Ranking mutations in a minibinder against ArsD

The target was the arsenical resistance operon trans-acting repressor ArsD from Bacteroidales.

Target sequence: MKKIEIFDPAMCCPTGLCGTNINPELMRIAVVIETLKRQGITVIRHNLRDEPQIYVSNQTINDYLQKYGAEALPITLVDGEVTISKTYPTTRQMSEWTGINLDFMSTK

Starting minibinder sequence: GSEEARRRFLKEMGDMIKELVRKKPSSLVDKLADAIEGAIQADLSVDEFADRLEEIKANLKKLVKSEEDLMLYKIFQILILQFKAIAEKFLAAQ

A model of the two together, with the target as the first chain:
């Protein structure tokens, strides 16, 4: 089972930026993470608004943001290496990395 | 209208940045927060506000002496990058 860390952008802007629109990808990844938690698998998740210090102290993340800008967020590290940026991992990727079958979670 | 949305956006972003930096143990926190507040009150365009934050960052770098100051500086640098990304989306929605 691989170590998965997801570094979110600042998602909860106080008003106007988040709007009232629900982002389906945020809902999907949140359900995936909760499902994995119920199976005993912890996905480490950070948000720039809540924990800006980790975006500095994690050299891999900080170097990536300096090179590509904050448009690179969200960033997913798998075993400490940047594996995906700008988008969240797919449900299949999460299944493959954790060894937990998630096929019952289809999206239309 | 759109000027009210711009002022609200910049106030909210500036207040968020101030909140996050105030949680740090650096002795420079109050000076940084005051400079950000000055930028909020200056009634700037979005691009002018971004430029002002970069100026504030450059001035802050000159004052860094401790590890705590350096951490504050680096956090502010990341927050400016995030502000610019969000600001780009705000302007595109106008």
């Amino acid at each position: 089972m691989k170590k998965i860390e997801i570094f979110d952008p600042a998602m909860c802007c106080p008003t106007g930026l988040c709007g009232t629109n629900i982002n389906p990808e945020l809902m999907r990844i949140a359900v995936v993470i909760e499902t994995l938690k119920r199976q005993g698998i912890t996905v480490i998740r950070h948000n720039l608004r809540d924990e800006p210090q980790i975006y500095v102290s994690n050299q891999t993340i900080n170097d990536y943001l300096q090179k590509y800008g904050a448009e690179a967020l969200p960033i997913t590290l798998v075993d400490g290496e940047v594996t995906i940026s700008k988008t969240y991992p797919t449900t299949r990727q999460m299944s493959e990395w954790t060894g937990i079958n998630l096929d019952f979670m289809s999206t239309k | 209208g759109s000027e009210e949305a711009r002022r609200r956006f910049l106030k909210e972003m500036g207040d968020m940045i101030k909140e996050l930096v105030r949680k740090k143990p650096s002795s420079l926190v109050d000076k940084l927060a005051d400079a950000i507040e000055g930028a909020i009150q200056a009634d700037l365009s979005v691009d002018e506000f971004a430029d002002r934050l970069e100026e504030i960052k450059a001035n802050l770098k000159k004052l860094v002496k401790s590890e705590e100051d350096l951490m504050l500086y680096k956090i502010f640098q990341i927050l400016i990058l995030q502000f610019k990304a969000i600001a780009e989306k705000f302007l595109a929605a106008q």

All structures were computer models, and the effects on binding were predicted from those modelled interfaces rather than measured.

The first candidate, L20→V in the binder's first helix, ranked far better than the starting design. Leucine had rested against target R49, whereas valine touched both R49 and P52. Nearby, binder M16 moved from target R49 to A10, binder E19 formed a salt bridge with R49, and binder K23 hydrogen-bonded to that arginine's backbone. The shorter side chain may have let the helix settle more closely against this target loop. The mutation was carried forward.

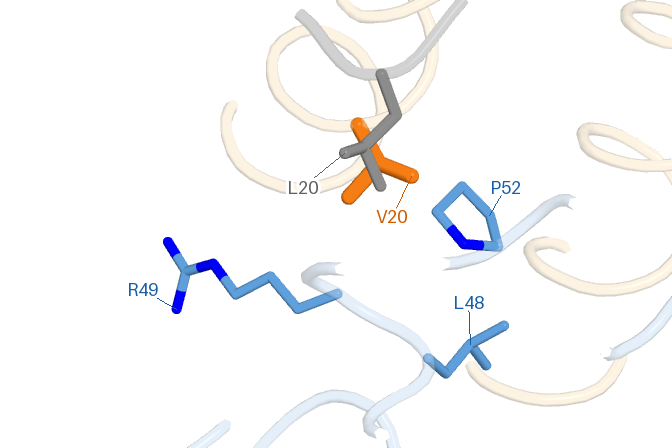
Binder L20→V beside target L48, R49 and P52, with the old side chain in gray, the new one in orange and target residues in blue. Throughout, dashed lines are the polar contacts of just the one model drawn; the text follows the consensus of the predictions, so the two can differ.

R8→G, earlier in the same helix, left the ranking about where it was. Neither arginine nor glycine made a lasting contact with the target, so the interface apparently had little to lose here. R8 was retained.

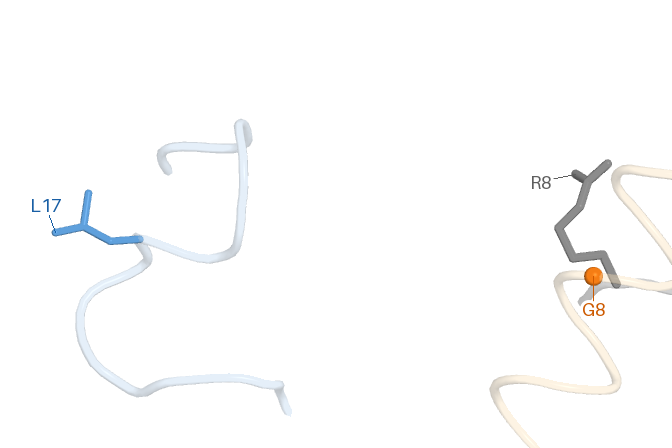
Binder R8→G, shown with target L17.

In the binder's fourth helix, A85→K was predicted to destabilize the complex greatly. Alanine had sat against target A70 and E71, and lysine kept only E71. The hydrogen bond from binder K23 also disappeared, as did the contacts of binder I78 with target V56 and binder Q82 with target L48. A positive charge beside a glutamate might look attractive, but any benefit seems to have been outweighed by disturbed packing. Alanine stayed.

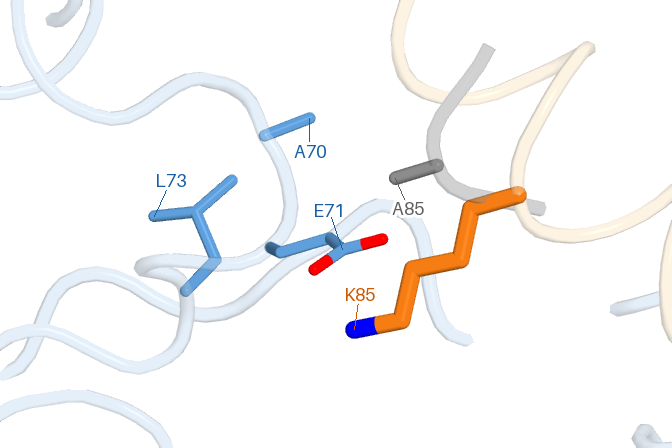
Binder A85→K near target A70, E71 and L73.

The candidate with I75→Y ranked far worse than the best design so far and was dropped. This fourth-helix isoleucine had fitted against target P52 and Q53. With tyrosine, the binder could not be placed reliably, so there were no new contacts to interpret. The aromatic ring may have been too bulky for the space against the target helix.

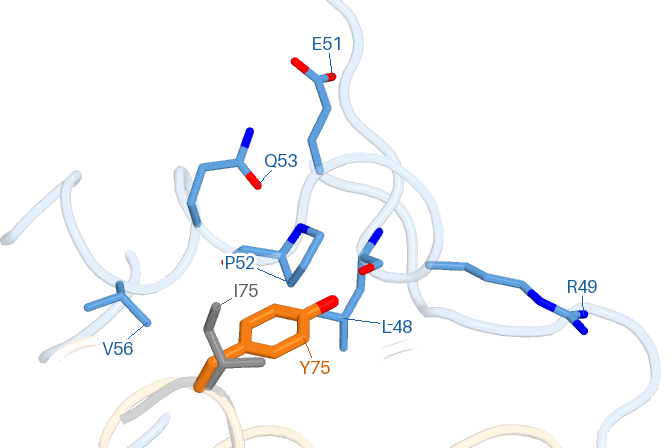
Binder I75→Y laid onto the earlier design's pose, with target residues including P52, Q53 and V56.

One turn along, I78→L ranked worse. Isoleucine had contacted target L48, Y55 and V56; leucine kept Y55 and V56 but exchanged L48 for L65, while binder M16 regained target R49. Because the two side chains match in size and are both hydrophobic, the result suggested that branching and the fit against L48 mattered. The mutation was not kept.

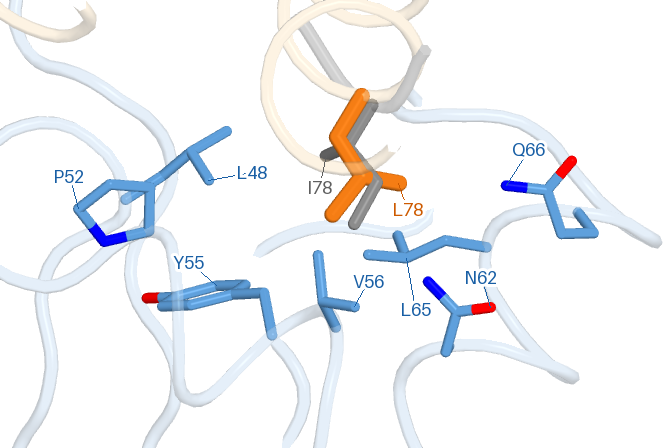
Binder I78→L among target residues including L48, Y55, V56 and L65.

A85→W was predicted to leave the stability of the complex essentially unchanged, and was not adopted. Tryptophan preserved alanine's contacts with target A70 and E71. Binder Q82 lost target L48, but binder E88 no longer lay near the like charge of target E71, and these effects may have offset each other. Since so large a residue was tolerated, bulk alone could not explain the lysine result; keeping contact with target A70 may have mattered more.

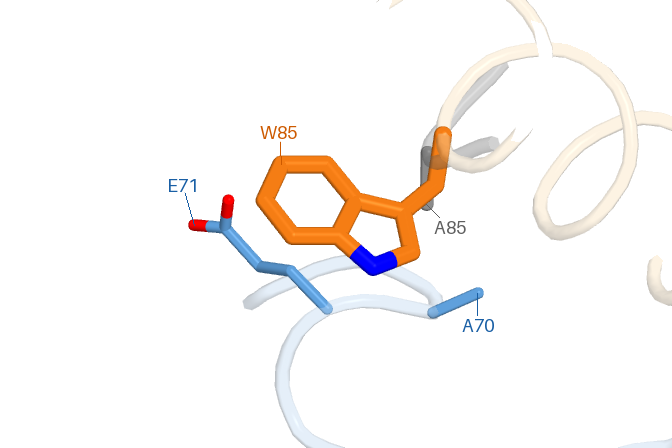
Binder A85→W beside target A70 and E71.

With I78→T, the design ranked far worse, and isoleucine stayed. The original packing against target L48, Y55 and V56 gave way to a model with no dependable binding arrangement. Threonine branches at the same carbon as isoleucine, but it is smaller and carries a hydroxyl, which probably suited this hydrophobic patch poorly.

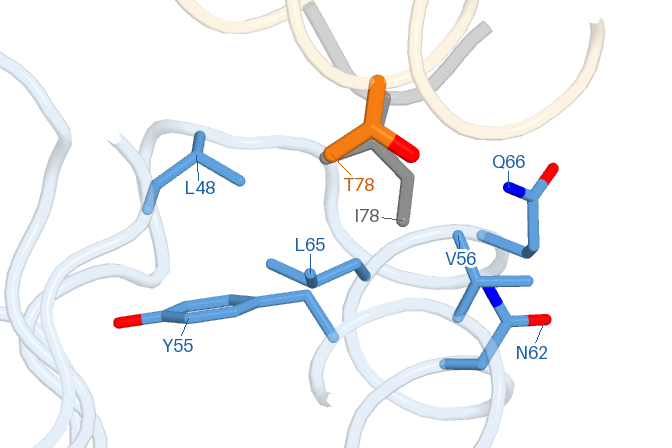
Binder I78→T with nearby target residues including L48, Y55 and V56.

E88→K, toward the end of the fourth helix, was predicted to stabilize the complex. Glutamate had placed a negative charge near target E71, whereas lysine brought a positive one and only grazed that residue. With so little direct contact, the gain plausibly came from removing repulsion and adding a loose attraction. This candidate, carrying L20→V/E88→K, became the best design so far.

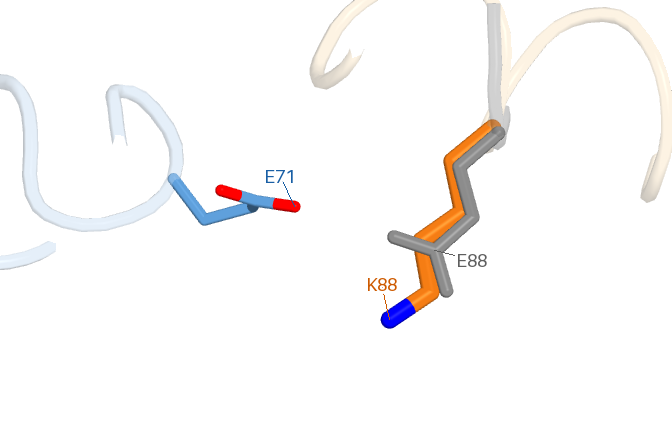
Binder E88→K and target E71.

Back in the first helix, E12→I ranked worse and was set aside. Glutamate had lain against target P14 and hydrogen-bonded to the backbone of T15. Isoleucine gave up both for target L17, and binder L81 lost its contact with target L65. The new hydrophobic contact apparently did not make up for the packing lost.

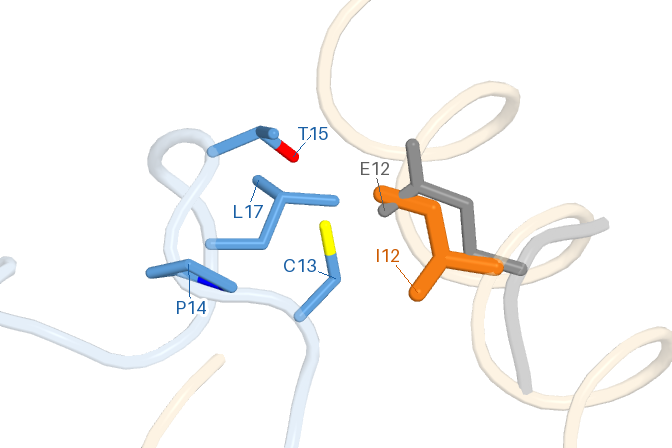
Binder E12→I alongside target C13, P14, T15 and L17.

The fourth-helix mutation L81→M made no appreciable difference to the ranking. Methionine maintained leucine's contact with target L65 and also reached G69. Either hydrophobic side chain seemed able to cover L65, and the extra reach brought no evident benefit, so leucine remained.

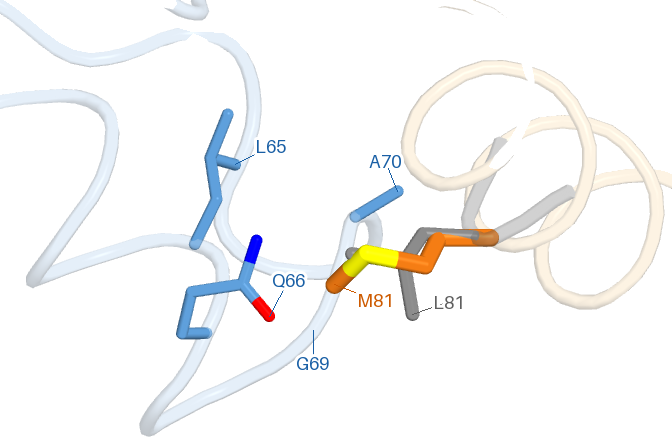
Binder L81→M near target L65, Q66, G69 and A70.

At the neighboring position, I80→V was predicted to destabilize the complex and was not taken forward. Neither residue touched the target consistently, so direct contacts did not explain the result. Binder L81 did lose target L65, which hinted that I80 might help hold the fourth helix in position.

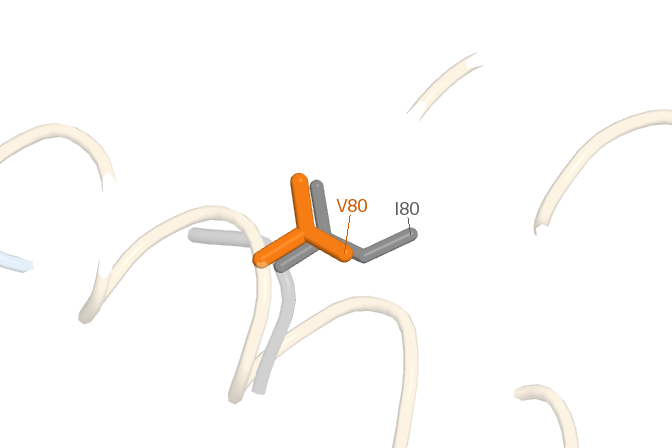
Binder I80→V, with no target residue close enough to be drawn.

The R8→L candidate ranked about level with the best design so far. Like arginine and glycine, leucine found no persistent partner on the target, suggesting that this position contributed little to the interface. Arginine again stayed.

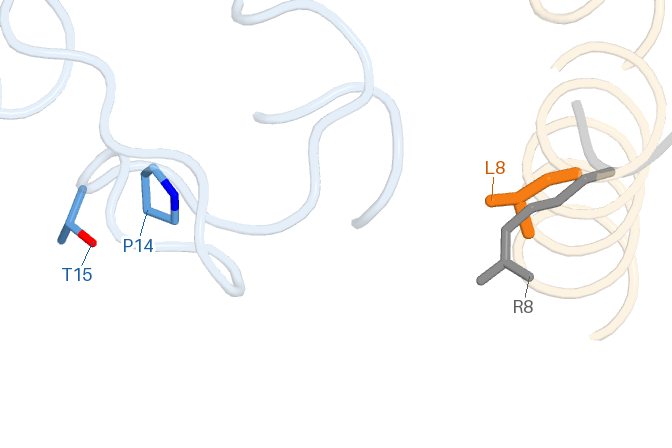
Binder R8→L, shown with target P14 and T15.

For I78→A, the prediction was a large destabilization of the complex. Isoleucine had been nestled among target L48, Y55, V56 and L65, while the alanine variant could not be positioned with any certainty. A lone methyl group was probably too small to fill that space, and the candidate was discarded.

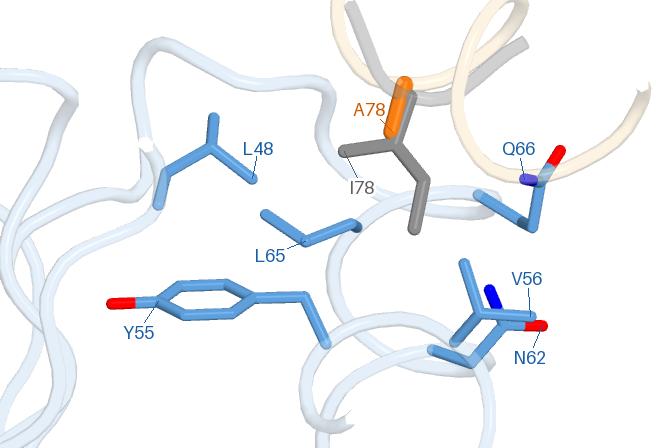
Binder I78→A among target residues including L48, Y55, V56 and L65.

I78→V ranked about the same as the best design so far. Of isoleucine's target partners, valine held only L48, losing Y55, V56 and L65. Leucine had touched those others, missed L48 and ranked worse. Together with threonine and alanine, this pointed to a preference for a hydrophobic, beta-branched side chain that reached L48. Isoleucine was retained.

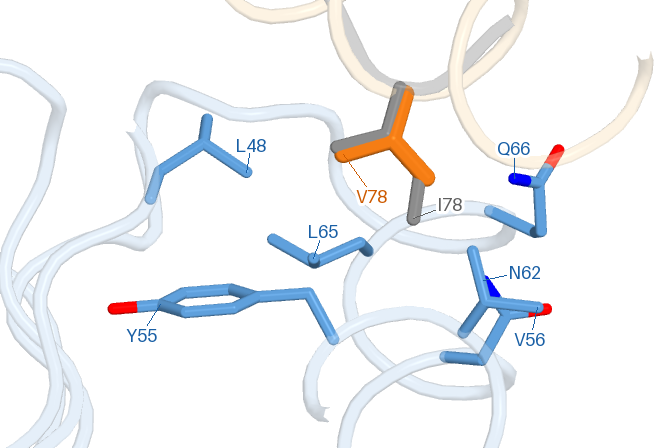
Binder I78→V facing target residues including L48, Y55, V56 and L65.

Shortening a first-helix acid with E19→D had little effect on predicted stability. Glutamate had formed a salt bridge with target R49, and aspartate made no regular contact. The bridge therefore appeared dispensable, as can happen when water competes for charged groups. The design kept glutamate.

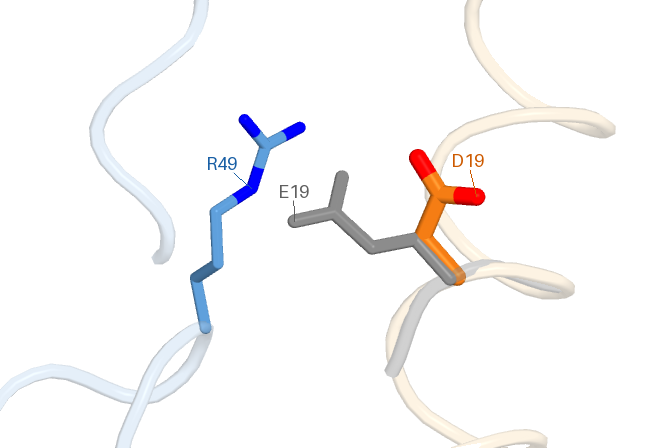
Binder E19→D and target R49.

The charge reversal E12→K ranked neither better nor worse, and was not adopted. Lysine lost the hydrogen bond to target T15 but still lay against P14. That made the missing hydrogen bond an unlikely explanation on its own for the isoleucine result. A long, flexible side chain touching P14 seemed to serve with either charge.

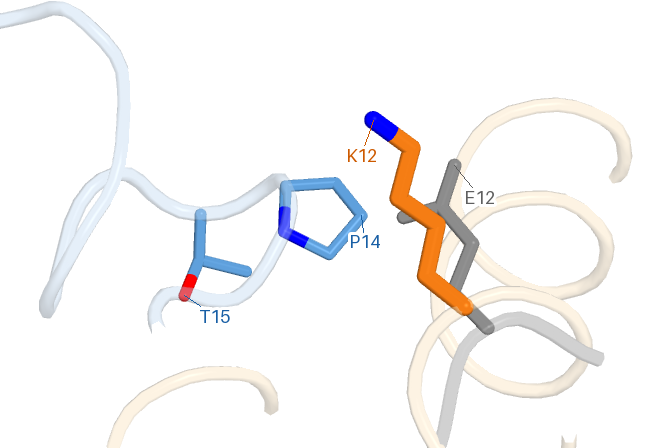
Binder E12→K beside target P14 and T15.

I86→E, in the fourth helix, ranked better and was carried forward. Isoleucine had only brushed target L17, whereas glutamate packed against target M11. Binder M13 and M16 also gained contact with M11, while the salt bridge from binder E19 to target R49 was lost. Glutamate's methylene groups can lie against a nonpolar neighbor, and the improvement may have come from the rearranged packing around M11, since no charge partner was evident.

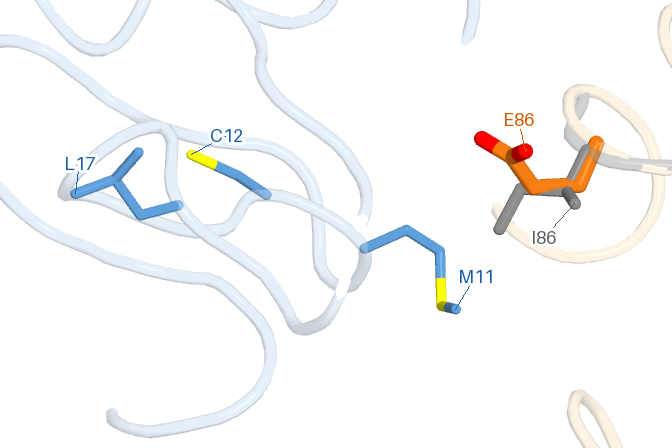
Binder I86→E near target M11, C12 and L17.

The best design overall carried L20→V/I86→E/E88→K. It ranked far better than the start and had a confidently predicted interface, in which binder K88 formed a salt bridge with target E71.

Final sequence: GSEEARRRFLKEMGDMIKEVVRKKPSSLVDKLADAIEGAIQADLSVDEFADRLEEIKANLKKLVKSEEDLMLYKIFQILILQFKAEAKKFLAAQ

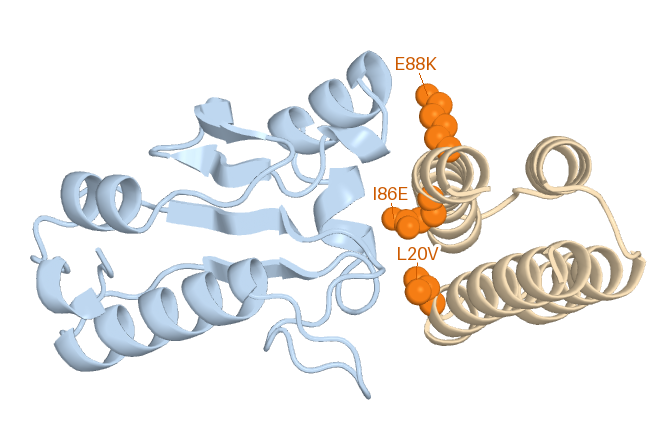
The whole final complex, with the target in pale blue, the binder in pale orange and the side chains of L20→V/I86→E/E88→K as orange spheres.

Overall, the predictions favored a binder whose fourth helix laid closely fitting hydrophobic side chains across target L48, P52, V56 and L65. That meant isoleucine or valine at binder position 78, isoleucine at 75, leucine or methionine at 81, and a residue at 85 that kept contact with target A70, as alanine and tryptophan did. Binder M71, K74 and L79 added packing, while binder Q77 and Q82 hydrogen-bonded to target Q66 and the A10 backbone, respectively, although none of these was varied. Around that core, the predictions preferred a compact valine at 20 against target R49 and P52, lysine at 88 opposite target E71, and glutamate at 86, which joined binder M13 and M16 around target M11.

Binder position 8 tolerated both replacements tried, 19 accepted a shorter acid, and 12 accepted either glutamate or lysine. The predictions argued against leucine, threonine or alanine at 78, tyrosine at 75, lysine at 85, isoleucine at 12 and a negative charge at 88. They also disfavored trimming binder I80 to valine, even though it made no lasting contact with the target.